Nanobody design against a Bacteroidota UPF0102 protein

The target is UPF0102 protein SAMN05216323_106718 from Bacteroidota, or possibly one domain of it.

Target sequence: MDARFELGKVGEAKALEFLVANHFEILETNWLHGHKELDIVARKDGLIHVVEVKTRASAYHEEPKEAVNRRKQKNIVEAADAFIVKHKLLEEVQFDIVSIVIEPVTGKMELEYIPDAFYPGL

The site spans a helical surface (Ala13, Leu16, Glu17, Val20), the strand from Glu25 to Thr29, and a second helical patch (Phe83, His87), with Phe24 and Leu89 in adjoining loops. The binder is a 124-residue nanobody that meets this site with CDR2 and CDR3.

Starting nanobody: QVQLQESGGGLVQAGGSLRLSCAASEHIDDSYTLGWFRQAPGKEREFVAAILLIVDATYYADSVKGRFTISRDNAKRTQYLQMSSLKPEDTAVYYCAAGGRVSFPSRPESYDYWGQGTQVTVSS

Computed backbone of the complex, before any changes:
Amino acid sequence: MDARFELGKVGEAKALEFLVANHFEILETNWLHGHKELDIVARKDGLIHVVEVKTRASAYHEEPKEAVNRRKQKNIVEAADAFIVKHKLLEEVQFDIVSIVIEPVTGKMELEYIPDAFYPGL
Amino acid sequence: QVQLQESGGGLVQAGGSLRLSCAASEHIDDSYTLGWFRQAPGKEREFVAAILLIVDATYYADSVKGRFTISRDNAKRTQYLQMSSLKPEDTAVYYCAAGGRVSFPSRPESYDYWGQGTQVTVSS
């Protein structure tokens, strides 16, 4: 089994657990539009939350935020627009990040929720 | 291929309780969503309850919140719908369902496997 695949799967389950515990209604997971993917789509307080889950094995080094920033954001926004149209959703959309760091020896997980992490350019 | 079979339906007086069971022919792993739907004569199938197994999150139709509880028993490959404070409006054929992923749990299109249904009749 690919260790990166297992790590991502564990991180997504932890993110779902967090969202449910905070009273989000889960609408969709791992939604594919072409080769783009929405990790989690949820609803809370009259908003649709498109939640990107980032999982890594250590907090030693963080990737530069700008390297993920523009291109990744554009892809997420495009997929979210398609999702909204397909399901005829009327709520405003907020883009959030759940960041999870897993200690490989202990299995201890640290979760950070970053609401409203980016805006669509339009 | 998963086969589902409901049991536990019957006739009950208003205010009473019933527990419906849904047995699966094989193990259903935690990636599944389990659901209950119901259909009264001449009406479309309507959502009752769902459980997202990966996080044990439950969702209910507004008409049954506080009265019905969905659960599952991993050891017996069985899911349950506990119904209490039953009303004549709850009279319907009840169906259990299972879907291989989380996708709009209140929509019947999201479910791959369905039981044959069990009749629940609530008298005044």
């Amino acid at each position: 089994m690919d260790a990166r695949f297992e790590l991502g799967k564990v991180g997504e389950a932890k993110a779902l657990e967090f969202l449910v515990a905070n009273h989000f209604e889960i609408l969709e997971t791992n939604w594919l539009h072409g080769h783009k993917e929405l990790d989690i789509v949820a609803r809370k307080d009259g908003l649709i939350h498109v939640v990107e889950v980032k999982t890594r094995a250590s907090a030693y080094h963080e990737e530069p935020k700008e390297a993920v920033n523009r291109r990744k954001q554009k892809n997420i926004v495009e997929a979210a627009d398609a999702f909204i149209v397909k399901h005829k959703l009327l709520e405003e959309v907020q883009f959030d990040i759940v960041s999870i760091v897993i200690e490989p020896v202990t299995g201890k997980m640290e979760l950070e929720y970053i609401p409203d992490a980016f805006y669509p350019g339009l | 291929q998963v086969q589902l079979q409901e049991s536990g339906g019957g006739l009950v007086q208003a205010g009473g309780s019933l527990r419906l069971s849904c047995a699966a022919s094989e193990h259903i792993d935690d990636s599944y969503t389990l659901g209950w739907f119901r259909q009264a004569p001449g009406k479309e199938r309507e959502f009752v309850a769902a459980i997202l197994l990966i996080v044990d999150a439950t969702y209910y139709a507004d008409s049954v919140k506080g009265r019905f509880t969905i659960s599952r028993d991993n050891a017996k490959r069985t899911q349950y719908l506990q119904m209490s404070s039953l009303k004549p409006e709850d009279t319907a054929v009840y169906y259990c369902a299972a879907g291989g992923r989380v996708s709009f749990p209140s929509r019947p299109e999201s479910y791959d496997y369905w039981g044959q249904g069990t009749q629940v009749t609530v008298s005044s």

Numbering is sequential along each chain and follows no antibody scheme. All structures and outcomes here are computed, and none comes from an assay. Every change is in the nanobody, and each variant is compared with its parent, the best design so far.

Variant 1. The changes are p.Arg101Leu + p.Phe104Ile + p.Arg107Lys, all in CDR3. Arg101 forms a salt bridge with target Glu28, Phe104 pairs its backbone with target Leu27 and rests against Leu27, Phe83 and His87, and Arg107 hydrogen-bonds to target His87. After these changes, predicted affinity is far lower. The variant has no reliable pose, and the loss cannot be assigned to any one change.

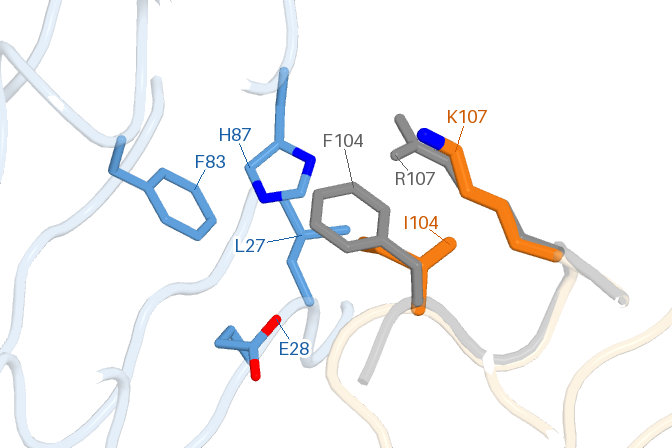
The p.Phe104Ile + p.Arg107Lys changes, laid onto the parent's pose near target Leu27, Phe83 and His87, with old side chains gray, new ones orange and target residues blue. Here and below, any dashes link polar atoms that lie close in one sampled model; the text goes by what most predictions agree on, which may be fewer bonds.

Variant 2. The p.Arg101Glu change reverses the charge of the residue paired with target Glu28. Predicted affinity worsens, and the placement of the nanobody becomes uncertain. Repulsion between the new carboxylate and target Glu28 is a likely cause, so this does not show that arginine itself is required.

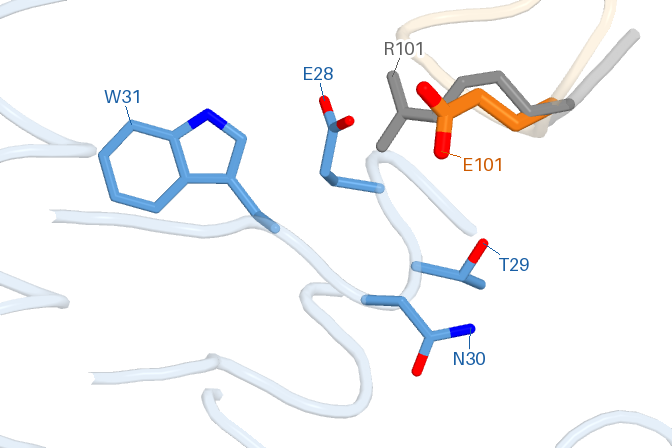
The p.Arg101Glu change near target Glu28, Thr29, Asn30 and Trp31.

Variant 3. In p.Val102Ile, the outgoing CDR3 valine lies against target Thr29 and shares a backbone hydrogen bond with it. Modelled binding moves upward, and this variant becomes the parent. Ile102 keeps both interactions, while binder Val55 in CDR2 gains contact with target Val20. Isoleucine retains the beta-branching that suits an extended backbone, and its extra carbon may fill the space beside the target strand better.

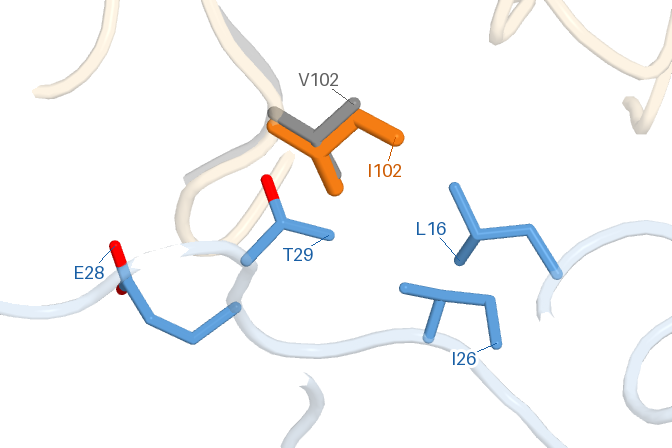
The p.Val102Ile change among target Leu16, Ile26, Glu28 and Thr29.

Variant 4. The changes are p.Ile54His + p.Ile102Val + p.Arg107Asn. Ile54 in CDR2 contacts target Ala13 and Leu16, Ile102 pairs with target Thr29, and Arg107 bonds to target His87. Swapped into the parent, the set severely impairs predicted binding and leaves no dependable pose. Valine at 102 is compatible with the starting complex, so the polar ring facing a nonpolar patch and the shortened residue at 107 are the stronger suspects.

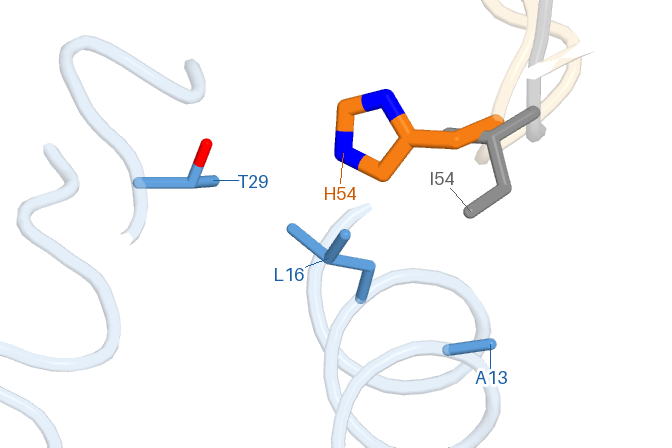
The p.Ile54His change, laid onto the parent's pose near target Ala13, Leu16 and Thr29.

Variant 5. The p.Pro105Ala change replaces a CDR3 proline that only grazes target Ile26. Binding drops sharply in the model, with no settled pose. So light a contact does not explain the loss. Proline restricts the backbone and may hold the neighboring residues in position against the target strand.

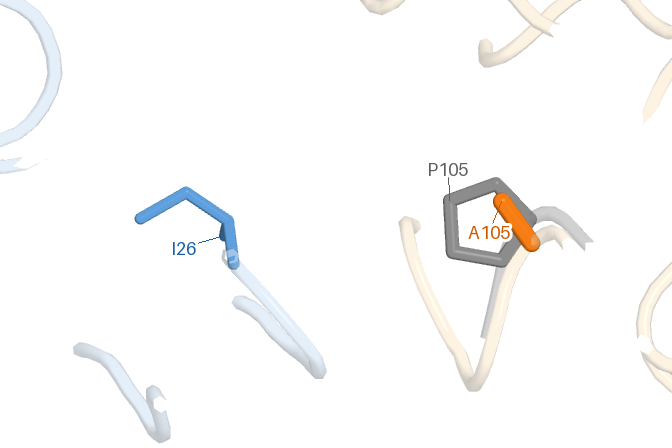
The p.Pro105Ala change beside target Ile26.

Variant 6. The p.Ile102Gly change removes the side chain that rests on target Thr29. Predicted affinity is much lower afterward, and the complex cannot be placed with confidence. Glycine can still make backbone hydrogen bonds, but it offers no side-chain packing and probably loosens this stretch of CDR3.

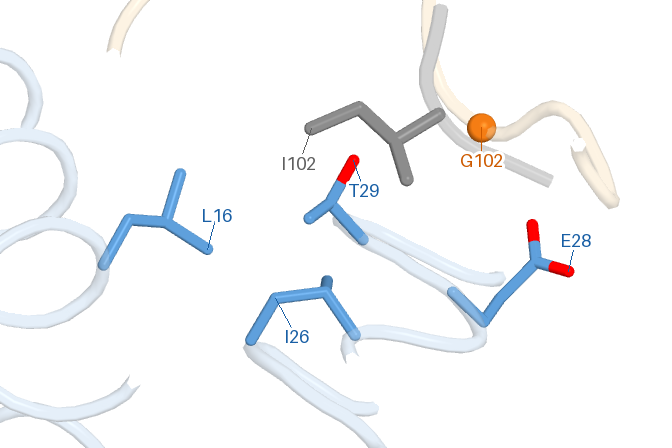
The p.Ile102Gly change, laid onto the parent's pose among target Leu16, Ile26, Glu28 and Thr29.

Variant 7. The p.Leu52Val change shortens the CDR2 residue that sits against target Ile26. Computed affinity worsens greatly, and no trustworthy pose emerges. Valine is also nonpolar, but it branches closer to the backbone and may not reach the target as leucine does.

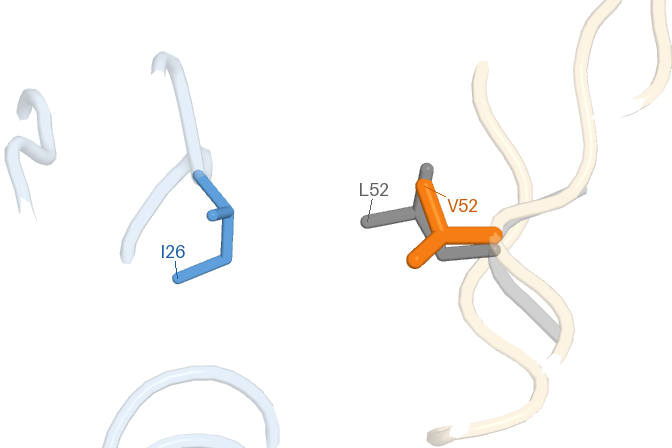
The p.Leu52Val change facing target Ile26.

Variant 8. The changes are p.Ser103Arg + p.Pro105Ala + p.Arg107Trp. Ser103 hydrogen-bonds to target Glu28, Pro105 brushes target Ile26, and Arg107 bonds to target His87. Predicted binding heads steeply downward, and the pose is unresolved. Because p.Pro105Ala causes a large loss alone, this says little about the two bulky replacements.

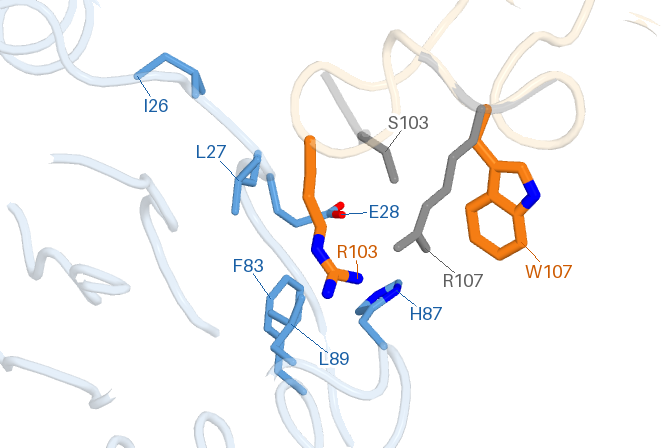
The p.Ser103Arg + p.Arg107Trp changes, laid onto the parent's pose near target Leu27, Glu28, Phe83 and His87.

Variant 9. The p.Tyr59Asn change replaces a CDR2 tyrosine that lies against target Glu25 and hydrogen-bonds to the backbone of target Ile26. In the parent, this change greatly impairs modelled binding. Asn59 makes only glancing contact with target Glu25, and the hydrogen bond is gone. The position seems to need tyrosine's broad ring and the reach of its hydroxyl.

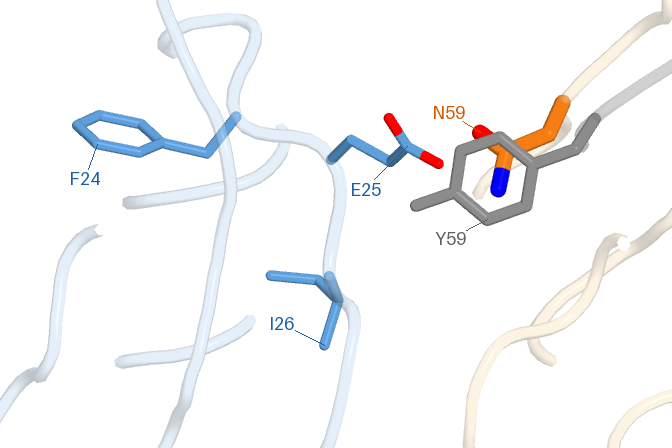
The p.Tyr59Asn change near target Phe24, Glu25 and Ile26.

Variant 10. The p.Ser103Thr change adds a methyl group to the residue that hydrogen-bonds to target Glu28. Binding falls a long way in the model, leaving no reliable pose. Threonine still has a hydroxyl, so the added branch may crowd the site or turn that hydroxyl away from its partner.

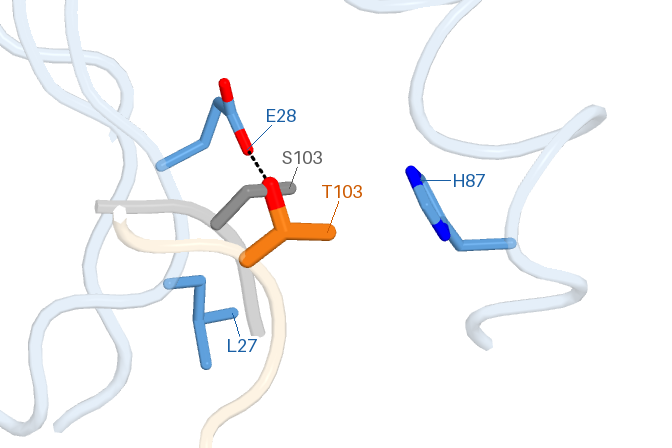
The p.Ser103Thr change near target Leu27, Glu28 and His87.

Variant 11. The p.Ile102Leu change substitutes an isomer for the residue paired with target Thr29. After it, expected affinity is far lower, and the placement is uncertain. With size and hydrophobicity nearly unchanged, shape is the likely issue: valine and isoleucine branch at the beta carbon, whereas leucine branches farther out.

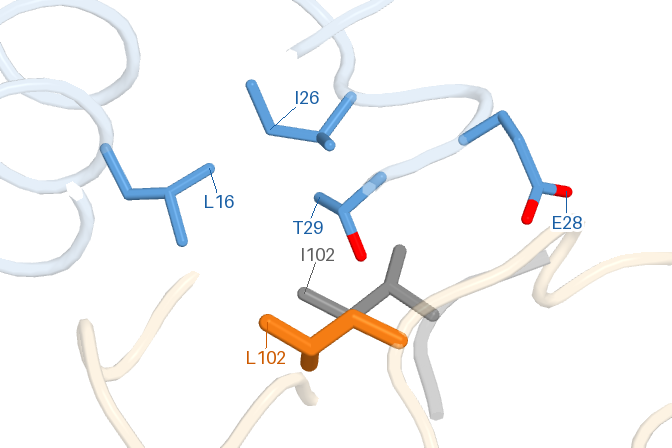
The p.Ile102Leu change among target Leu16, Ile26, Glu28 and Thr29.

Variant 12. The changes are p.Arg101Asp + p.Ile102His + p.Phe104Trp. In this parent, Arg101 bonds to both target Glu28 and the backbone of target Thr29, Ile102 pairs with that threonine, and Phe104 contacts target Leu27, Phe83 and His87. Predicted affinity worsens greatly, without a dependable pose. An acid near target Glu28, lost beta-branching at 102 and a larger ring at 104 could each contribute.

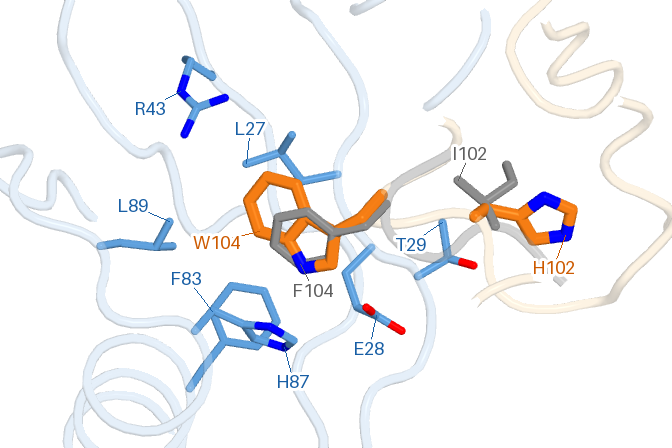
The p.Phe104Trp + p.Ile102His changes, laid onto the parent's pose near target Leu27, Thr29, Phe83 and His87.

Variant 13. The changes are p.Leu52Ile + p.Tyr59Ile + p.Phe104Gln. Leu52 rests on target Ile26, Tyr59 engages target Glu25 and Ile26, and Phe104 covers target Leu27, Phe83 and His87. Modelled binding turns sharply downward, and no pose is convincing. The set reshapes 52, removes the hydroxyl at 59 and puts an amide on a largely nonpolar patch, effects that cannot be separated here.

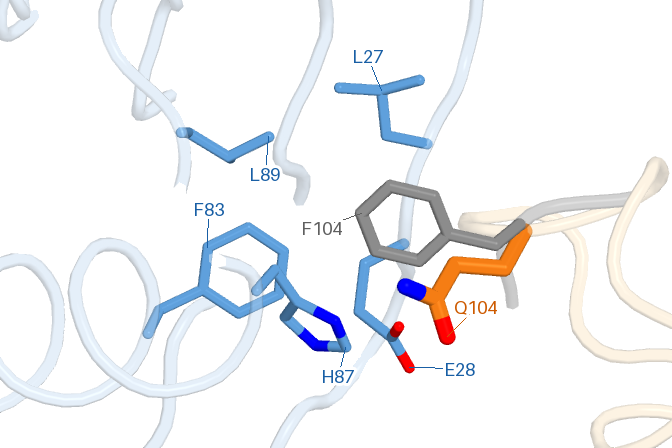
The p.Phe104Gln change, laid onto the parent's pose near target Leu27, Phe83, His87 and Leu89.

Variant 14. The changes are p.Tyr59Ser + p.Arg101Tyr + p.Ile102Val. Tyr59 contacts target Glu25 and Ile26, Arg101 bonds to target Glu28 and Thr29, and Ile102 also meets target Thr29. Together the changes badly impair predicted binding, and the pose is unsettled. Shortening 59 and restoring valine at 102 both point the same way in earlier comparisons, so the effect of Tyr101 stays unknown.

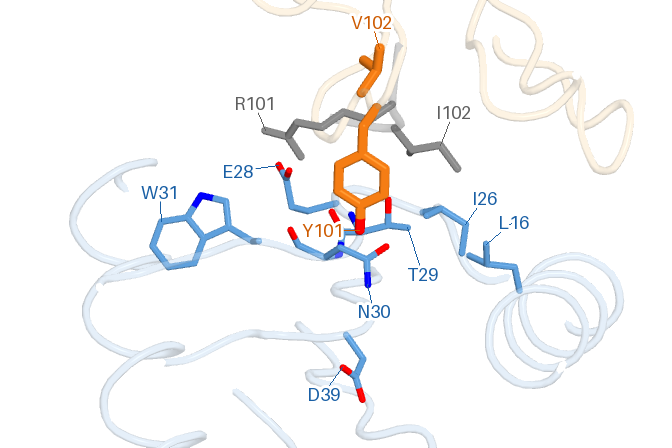
The p.Arg101Tyr + p.Ile102Val changes, laid onto the parent's pose near target Ile26, Glu28, Thr29 and Trp31.

Variant 15. The changes are p.Tyr59Glu + p.Ser103Ala + p.Phe104Val. The outgoing residues engage target Glu25 and Ile26, target Glu28, and the target patch of Leu27, Phe83 and His87, respectively. Binding drops steeply in the model, which cannot place the variant reliably. Possible causes are an acid beside target Glu25, the missing hydroxyl at 103 and the short reach of valine at 104.

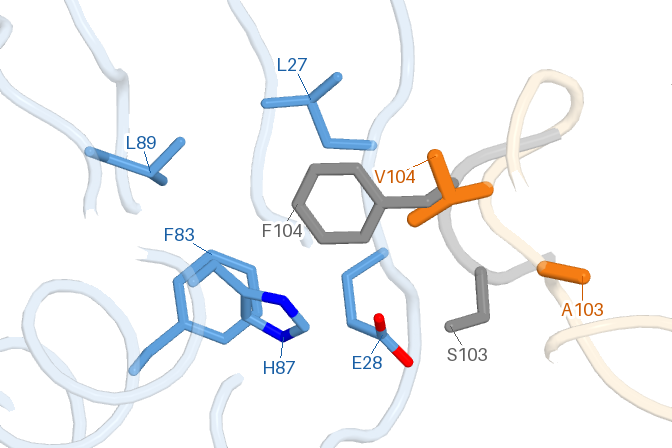
The p.Phe104Val + p.Ser103Ala changes, laid onto the parent's pose near target Leu27, Glu28, Phe83 and His87.

Variant 16. The p.Pro105Asn change replaces the proline that skims target Ile26. Afterward, predicted affinity is lower. Asn105 touches target Ile26 just as lightly, but binder Val55 loses its contact with target Val20. That distant effect fits a role for proline in setting how the nanobody sits, although the contacts do not explain why asparagine costs less than alanine.

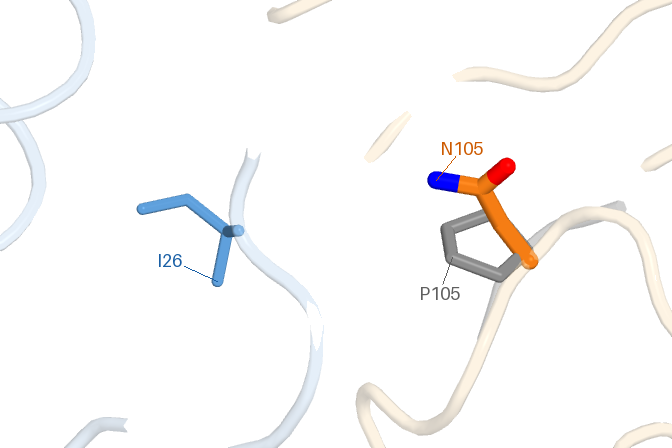
The p.Pro105Asn change beside target Ile26.

Variant 17. The p.Ser106Arg change replaces a CDR3 serine with no consistent target contact. Computed affinity improves, and this variant becomes the parent. Arg106 forms a salt bridge with target Glu25. The long, positive side chain probably helps by reaching a carboxylate that serine cannot, without giving up an existing interaction.

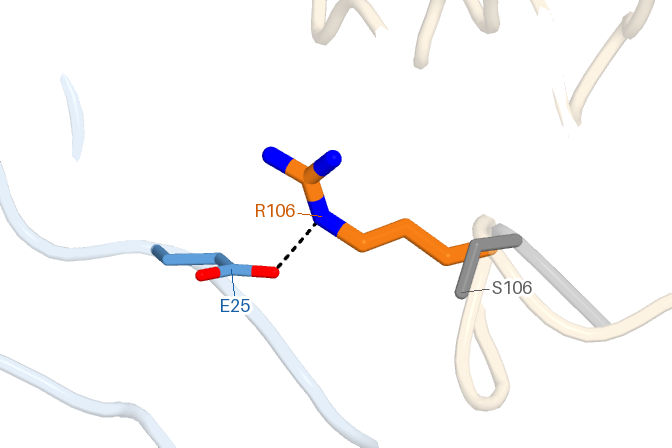
The p.Ser106Arg change facing target Glu25.

Variant 18. The changes are p.Ile54Val + p.Arg101Gly + p.Phe104Met. Ile54 now only brushes target Ala13 and Leu16, Arg101 bonds to target Glu28 and Thr29, and Phe104 contacts target Leu27, Phe83, His87 and Leu89. Predicted binding moves upward, and all three changes are kept. Val54 grazes target Leu16, and Gly101 makes no lasting contact. Met104 retains the backbone bond to target Leu27 and packs against Leu27 and His87, while binder Pro105 and Arg107 gain packing with those two target residues, respectively. Flexible methionine and glycine may let CDR3 settle closer, but no single change can take the credit. In this setting, neither the salt bridge at 101 nor the ring at 104 is essential.

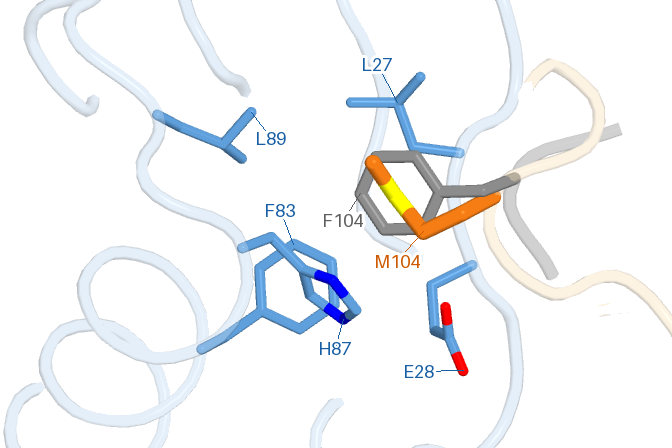
The p.Phe104Met change near target Leu27, Phe83, His87 and Leu89.

The best design is variant 18, which carries p.Ile54Val + p.Arg101Gly + p.Val102Ile + p.Phe104Met + p.Ser106Arg relative to the start. Its predicted binding is far better than the starting nanobody's, and its interface is modelled with confidence.

Final nanobody: QVQLQESGGGLVQAGGSLRLSCAASEHIDDSYTLGWFRQAPGKEREFVAAILLVVDATYYADSVKGRFTISRDNAKRTQYLQMSSLKPEDTAVYYCAAGGGISMPRRPESYDYWGQGTQVTVSS

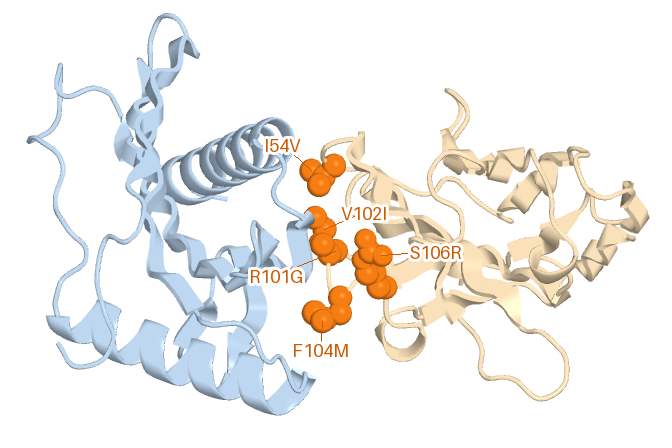
The whole final complex, with the target pale blue, the binder pale orange and side chains that differ from the start as orange spheres.

The predictions favor a binder whose CDR3 pairs with the target strand, through backbone bonds from 102 to target Thr29 and from 104 to target Leu27. Position 102 suits a beta-branched nonpolar residue, preferably isoleucine, and 103 suits a small serine bonded to target Glu28. Position 104 accepts methionine or phenylalanine against target Leu27 and His87. Proline is favored at 105, apparently for loop shape, and arginine at 106 to meet target Glu25. Arg107 holds target His87, though it is never changed alone.

In CDR2, the predictions favor Leu52 against target Ile26 and Tyr59 across target Glu25 and the Ile26 backbone. Binder Val55 and Ala57, neither of them varied, supply small nonpolar side chains for the target helix around Val20. Positions 54 and 101 contribute little direct contact in the final model.

The predictions argue against an acid at 101, glycine or leucine at 102, replacing Pro105, and shortening Leu52 or Tyr59. Even conservative changes such as p.Ser103Thr carry a large predicted cost, so side-chain shape appears to matter here as much as chemical class.